A binder at this site has to cover a helical patch of small and aliphatic side chains while also accommodating the charged and polar groups around it. Burying the nonpolar surface is useful only if those neighbors keep their water or find new partners. The target is acetyl-CoA acetyltransferase from Actinomycetes, possibly a single domain of it.

Target sequence: MPQITFTMATACETVDSVYATLSSGTQTMIAKGVRAEALGETSTVHAVLAKLKPLFLSTGNTFADTASKVSDPDMKAALNKLAEAARKEATFSSFAQFRSLESMTAAPEAVLKQKCSQAGSPLQNIE

Starting minibinder, 65 residues: MITKEQIKEYIESIKFPDLRKKLFYILNNLSPEEAKKELKKLYDGYKYRKKLDILIFIELYNDAN

Co-folded model of the target and the binder:
């Protein structure tokens, strides 16, 4: 397969589209899952996790693919860390596990924000 | 039905001390109508990850009230 290198702008647009997808309803599903778990509604918890799993796998694959196509080492490292976090999300069996994610994602997301702003393609959907 | 104690336990799990303090204040001191207005302000003022913490609080709070 020929190596394809993204410009920083292309990488930033790709990443921003992932955050647009994540903000469209994924947070609401997570919040409803946390509520179901607190109520002991185990079948609902599993159903919501099953719906979320393909979204997190797709997110992880997109971040990893984008990382392979950028040349900037800080951007590549940040994207790979976010891919790892998303793939970890896909393995969760409870909503209590989601509470660890901010410690995994805050620093790499800050790198994305900085690099994309510096490139003139600021992320619009990360906030 | 979600209990007030379950909501307090959730708030204690949040990693951000400033957010915990604001959510405890809302839980203990505001009417549901006042709480709705304050939660909207809080939700609109934060980034993506803190928005999730607030949205979870809202789900639990509405179930309890």
């Amino acid at each position: 397969m020929p190596q394809i290198t993204f410009t920083m702008a292309t990488a930033c647009e790709t990443v921003d589209s992932v955050y647009a997808t994540l903000s469209s309803g994924t947070q609401t599903m997570i919040a409803k899952g946390v509520r179901a778990e607190a109520l002991g509604e185990t079948s609902t918890v599993h159903a919501v996790l099953a719906k979320l799993k393909p979204l997190f796998l797709s997110t992880g694959n997109t971040f990893a693919d984008t990382a392979s196509k950028v040349s900037d080492p800080d951007m590549k490292a940040a994207l790979n860390k976010l891919a790892e976090a998303a793939r970890k999300e896909a393995t969760f069996s409870s909503f209590a596990q989601f509470r660890s994610l901010e410690s995994m994602t805050a620093a790499p997301e800050a790198v994305l924000k900085q690099k994309c702003s510096q490139a003139g393609s600021p992320l619009q959907n990360i906030e | 039905m979600i209990t007030k104690e379950q909501i307090k336990e959730y708030i204690e799990s949040i990693k951000f001390p400033d957010l915990r303090k604001k959510l405890f204040y809302i839980l203990n001191n505001l009417s549901p109508e006042e709480a709705k207005k304050e939660l909207k302000k809080l939700y609109d003022g934060y980034k993506y990850r803190k928005k999730l913490d607030i949205l979870i609080f809202i789900e639990l709070y509405n179930d309890a009230n």

All structures and outcomes here are computed, and none has been measured. In the starting model, binder helix 4 lies along target residues Q27 to R35, with helix 1 and nearby loops at the edges. Each candidate makes substitutions in the working design, the best binder so far.

## Candidate 1: L52→F + D63→E

In helix 4, L52 rests against target Q27 and I30, and D63 forms a salt bridge with target R35. Predicted affinity is much lower. The binder cannot be placed reliably, so contacts do not reveal which substitution is responsible.

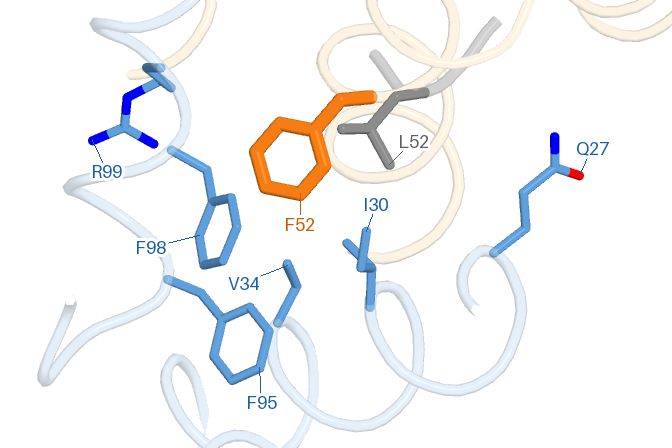
L52→F near target Q27, I30 and F98, with the old side chain gray, the new one orange and target residues blue. Each close-up shows one of several predicted models, with close polar atoms joined by dashes; a bond that most other predictions lack is treated as absent in the text.

## Candidate 2: I2→M + D63→N

Near the binder's N terminus, I2 touches target A38 and L39, while D63 pairs with target R35. The combination is computed to be unfavorable, and its binding mode is uncertain. Losing the charge opposite R35 may matter, as may the greater flexibility of methionine.

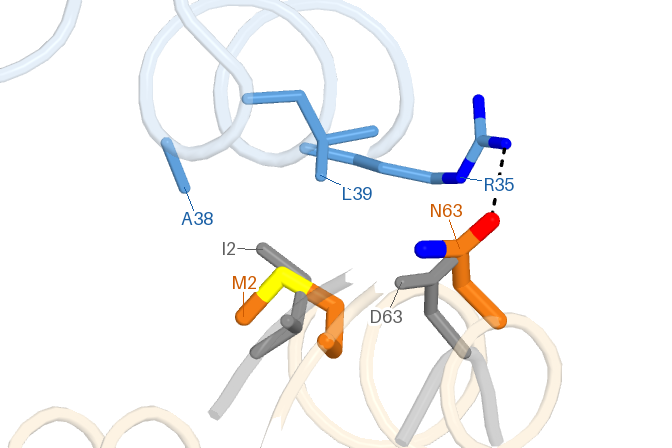
I2→M + D63→N beside target R35, A38 and L39.

## Candidate 3: M1→F + F16→I

M1 grazes target L39, and the loop residue F16 lies against target E102. Predicted binding is weaker. F1 still only brushes L39, I16 has no lasting contact, and binder L55 loses target A31. Isoleucine may lack the reach of the ring, though its effect is not isolated.

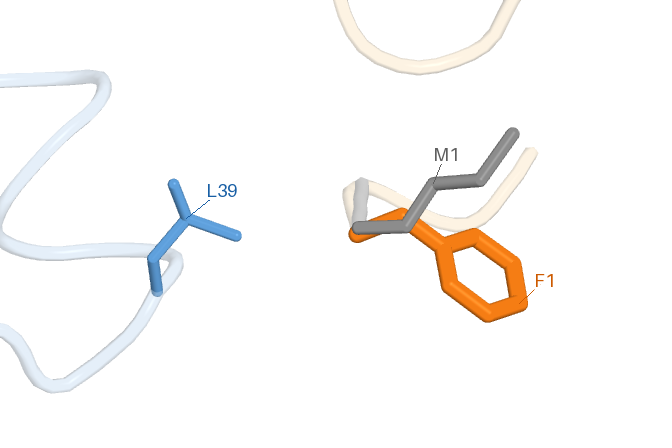
M1→F next to target L39.

## Candidate 4: I2→L + F16→V

I2 covers target A38 and L39, and F16 meets target E102. The pair is predicted to be damaging, and no dependable complex emerges. A shorter side chain at position 16 is again a possible cause, but so is the altered branching at position 2.

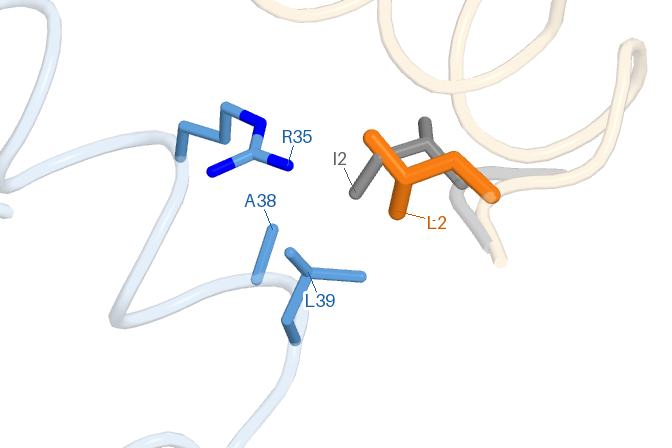
I2→L with target R35, A38 and L39.

## Candidate 5: Y48→I + E59→A

Y48, in the loop before helix 4, contacts target Q27 and I126 and has a backbone hydrogen bond to Q27. E59 touches target A31 and pairs with target K32. Predicted affinity falls sharply, leaving the geometry unresolved. Removing an aromatic ring and a salt bridge together may give up too much interface.

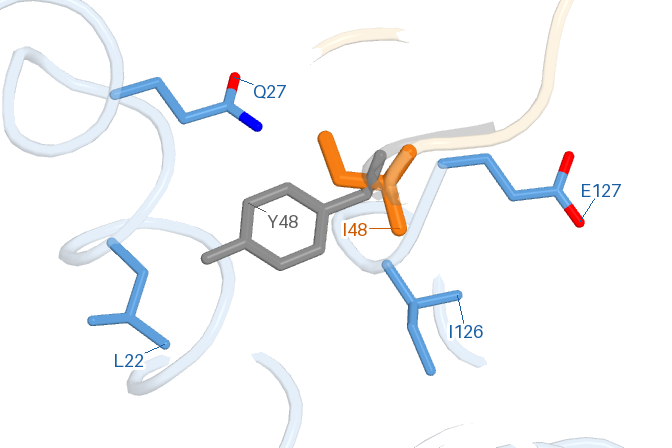
Y48→I overlaid on the working design's pose, near target L22, Q27, I126 and E127.

## Candidate 6: F16→N + L52→E

F16 leans on target E102, and L52 on target Q27 and I30. These substitutions are computed to be strongly unfavorable. There is no trustworthy pose, but burying a carboxylate against I30 would probably be costly.

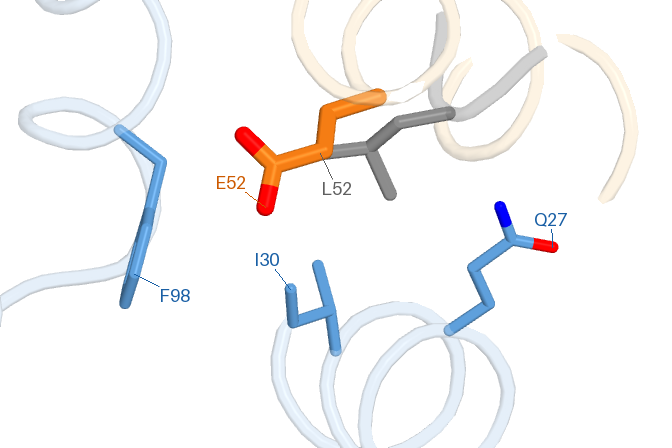
L52→E near target Q27, I30 and F98.

## Candidate 7: F16→Y + L52→I + D63→E

F16 contacts target E102, L52 contacts target Q27 and I30, and D63 pairs with target R35. Predicted binding is far weaker, with no clear docking arrangement. All three substitutions are conservative, which suggests that exact shape matters at one or more of these positions.

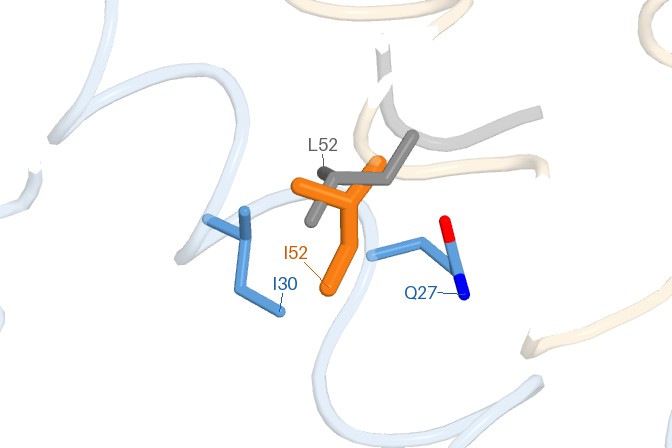
L52→I beside target Q27 and I30.

## Candidate 8: L52→F

Only the leucine facing target Q27 and I30 changes. The substitution is predicted to be severely damaging, and the binder's placement becomes uncertain. The ring probably fits poorly in the space that leucine fills, which could by itself account for candidate 1.

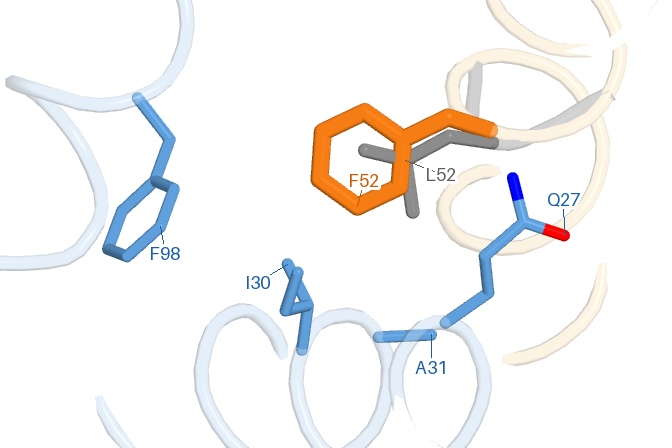
L52→F overlaid on the working design's pose, among target Q27, I30, A31 and F98.

## Candidate 9: L55→K + I56→M

These helix 4 neighbors both touch target A31, with L55 also reaching target Q27 and I56 reaching target V34. Predicted affinity is much lower, and no reliable contacts can be read. A charge and a more flexible chain may both be poor matches for this largely nonpolar surface.

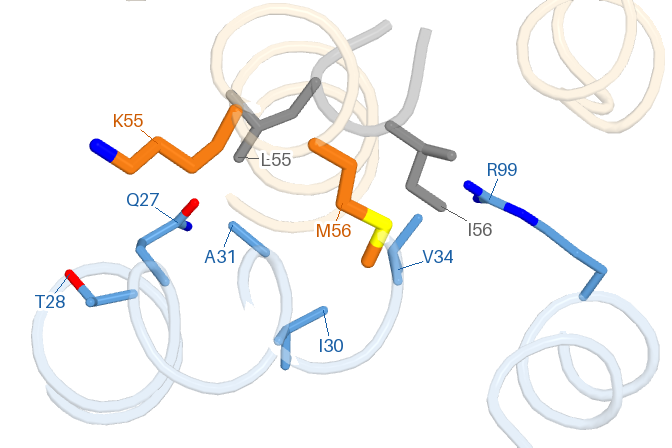
L55→K + I56→M facing target Q27, A31 and V34.

## Candidate 10: Y48→W

Y48 lies against target Q27 and I126. With tryptophan, predicted affinity is higher, and this becomes the working design.

W48 keeps those contacts and the backbone hydrogen bond, and adds target L22 and S23. Binder K47 gains hydrogen bonds with target Q124 and E127, although binder S13 loses its hydrogen bond to target R99 and binder L55 leaves target A31. The larger ring likely covers more surface and helps seat the loop.

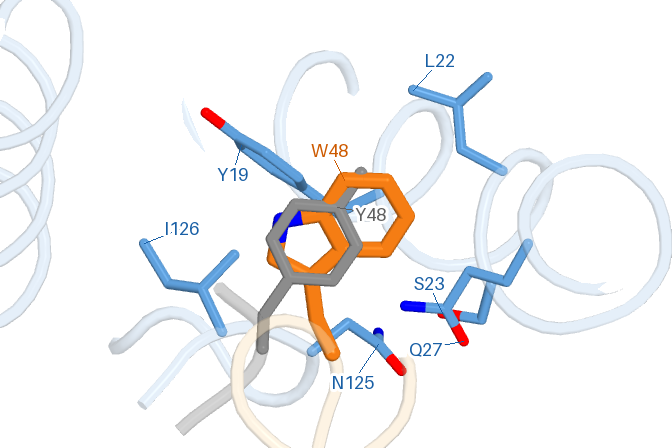
Y48→W among target Y19, L22, S23, Q27 and I126.

## Candidate 11: Y10→E + L60→F

Y10 in helix 1 has no stable target contact, while L60 in helix 4 touches target R35. The pair is computed to be favorable, and both substitutions are carried forward.

E10 forms a salt bridge with target R99, and F60 spreads over target V34, R35 and A38. Binder R49 picks up a hydrogen bond to target T105, while binder I2 loses target A38. The charge pair, the broader packing or both could explain the gain.

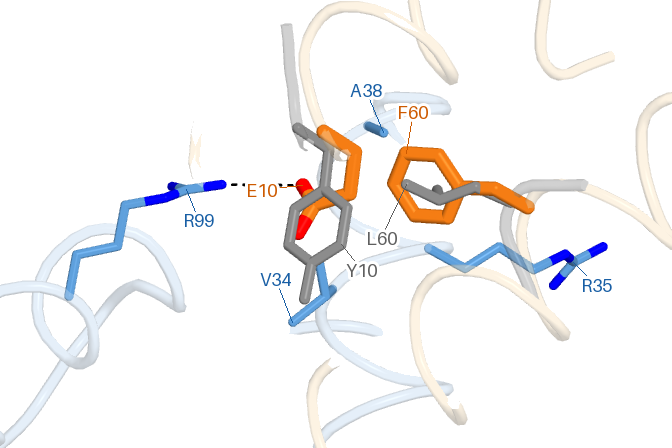
Y10→E + L60→F with target V34, R35, A38 and R99.

## Candidate 12: R49→Y + L52→F

At the start of helix 4, R49 hydrogen-bonds to target T105 and pairs with target E109. L52 sits on target Q27 and I30. Predicted binding is much weaker, without a credible pose. F52 may be enough to cause this, so the cost of losing the arginine is unclear.

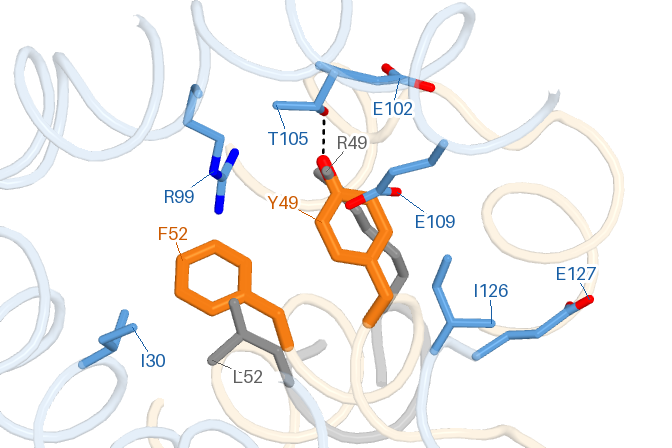
R49→Y + L52→F near target I30, E102, T105 and E109.

## Candidate 13: R49→Y + D53→W + I56→A

R49 engages target T105 and E109, D53 has no regular partner, and I56 covers target A31 and V34. Together the substitutions are computed to be highly unfavorable, and the complex is poorly defined. A lost salt bridge and a gap left by alanine are plausible contributors.

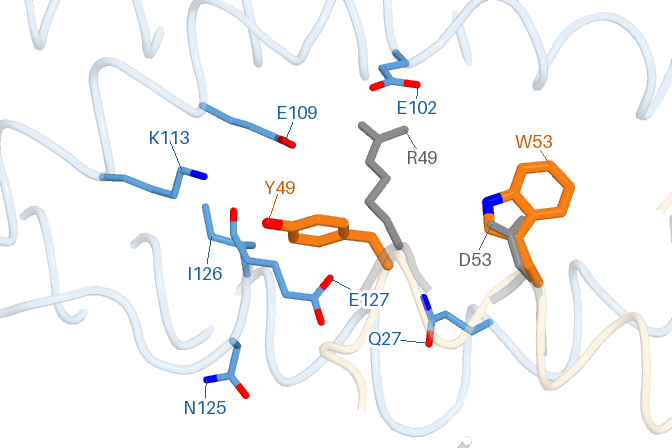
R49→Y + D53→W overlaid on the working design's pose, with target E102, E109 and E127.

## Candidate 14: L52→F + D53→W

L52 meets target Q27 and I30, while its neighbor D53 makes no consistent contact. Predicted affinity is lower. F52 keeps both partners, W53 skims target R99, and binder K50 gains contact with target E127. These contacts do not explain the decline.

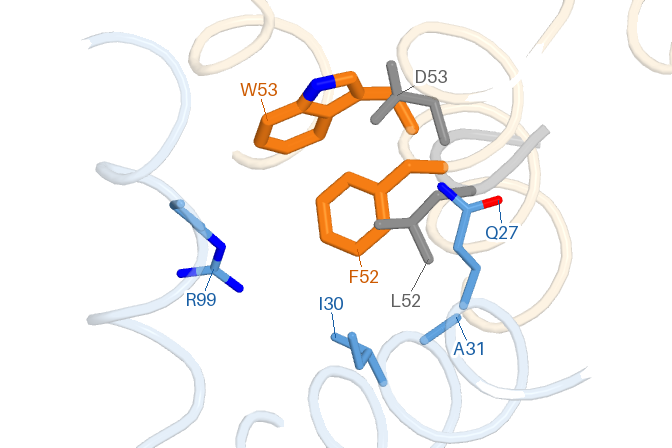
L52→F + D53→W beside target Q27, I30, A31 and R99.

## Candidate 15: M1→Q + E59→D

M1 brushes target L39. E59 lies against target A31, K32 and R35, with a salt bridge to K32. The pair is predicted to be advantageous and enters the working design.

Q1 and D59 touch those same residues only lightly, and the salt bridge is gone. Binder L55 regains target A31, and binder Y43 gains a hydrogen bond to target Q27 as W48 loses its own. The shorter acid may let the helices settle differently, but its effect cannot be separated from that of Q1.

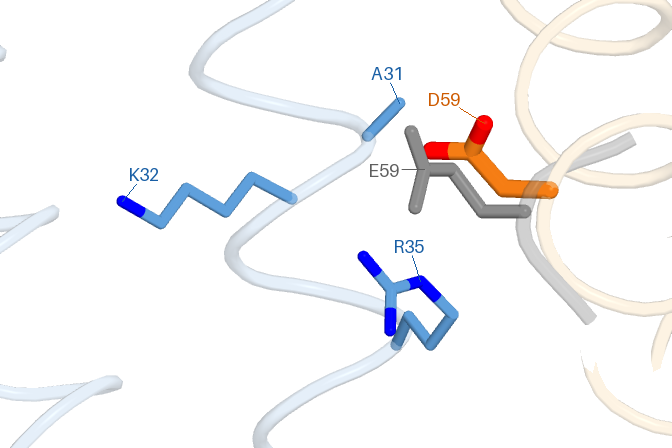
E59→D opposite target A31, K32 and R35.

## Candidate 16: L52→F

In the updated working design, L52 still contacts target Q27 and I30. Phenylalanine makes predicted binding far weaker.

F52 keeps both contacts, but binder Y43 loses its bond to Q27, and binder K47 loses its bond to target Q124 and its contact with target N125. Binder W48 recovers its backbone bond to Q27, and binder D59 settles against target R35. The extra bulk may shift the binder enough to loosen the neighboring loop.

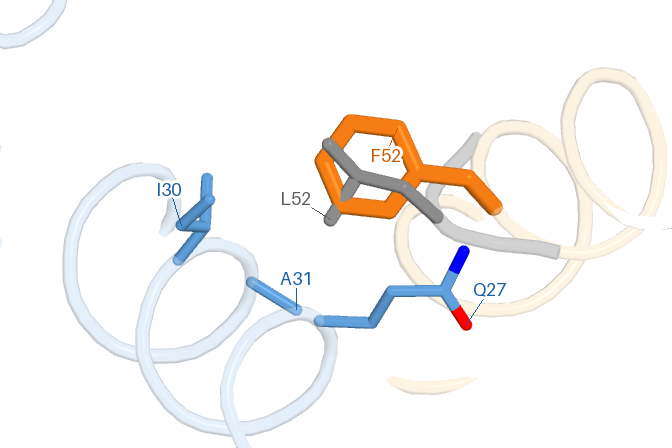
L52→F against target Q27, I30 and A31.

## Candidate 17: K4→Y + K15→P + G45→S

K4 in helix 1 and G45 in helix 3 have no persistent target contacts, while the loop residue K15 touches target E102. Predicted affinity is higher, and all three substitutions are kept.

Y4 has no steady partner, P15 stays on E102, and S45 just reaches target E127. Binder S13 gains packing against target R99, while binder W48 loses target I126. The contacts offer little explanation, though proline may stiffen its loop in a useful shape.

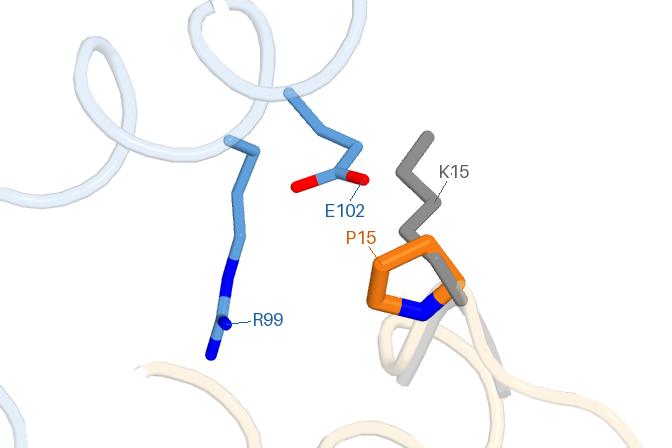
K15→P near target R99 and E102.

## Candidate 18: E10→Y + I56→A

E10 pairs with target R99, and I56 rests on target A31 and V34. The combination is predicted to be very damaging and gives no convincing pose. It removes a salt bridge and trims a central nonpolar side chain, either of which could be responsible.

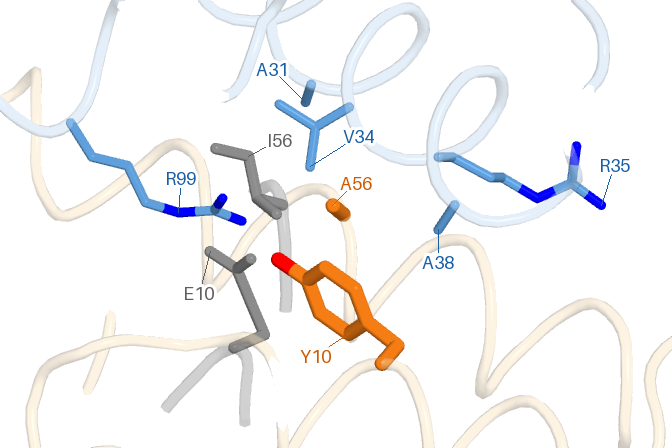
E10→Y + I56→A with target A31, V34 and R99.

## The resulting design

Candidate 17 is the best overall, with far stronger predicted binding than the start and a confidently modelled interface. It carries M1→Q + K4→Y + Y10→E + K15→P + G45→S + Y48→W + E59→D + L60→F.

Final sequence: QITYEQIKEEIESIPFPDLRKKLFYILNNLSPEEAKKELKKLYDSYKWRKKLDILIFIDFYNDAN

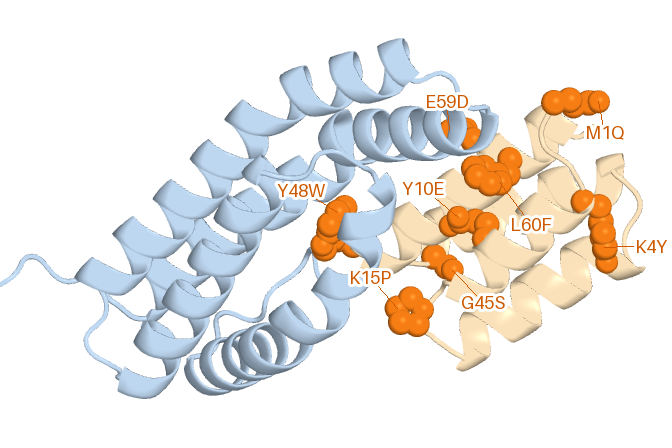
The final complex, with the target pale blue, the binder pale orange and side chains that differ from the start as orange spheres.

## What this target wants

The predictions favor an aliphatic face on binder helix 4, with L52, L55 and I56 covering target Q27, I30, A31 and V34. Large aromatics suit the ends of this face. W48, the only substitution predicted to help on its own, finishes against target Y19 and L22, while binder K47 and W48 hydrogen-bond to the target's C-terminal loop. At the other end, F60 covers target V34, R35 and A38.

Around the rim, the favored design pairs opposite charges: binder E10 with target R99, and binder R49 with target E102 in the final model. It also keeps P15 and F16 against E102, and a hydrogen bond from Y43 to target Q27. A salt bridge to target K32 appears dispensable.

The clearest thing to avoid is phenylalanine at position 52, which lowers predicted affinity in every setting tried. On less direct evidence, from combined substitutions, the predictions also disfavor other replacements of L52, a charge at 55, alanine or methionine at 56, and loss of the aromatic ring at 16 or 48.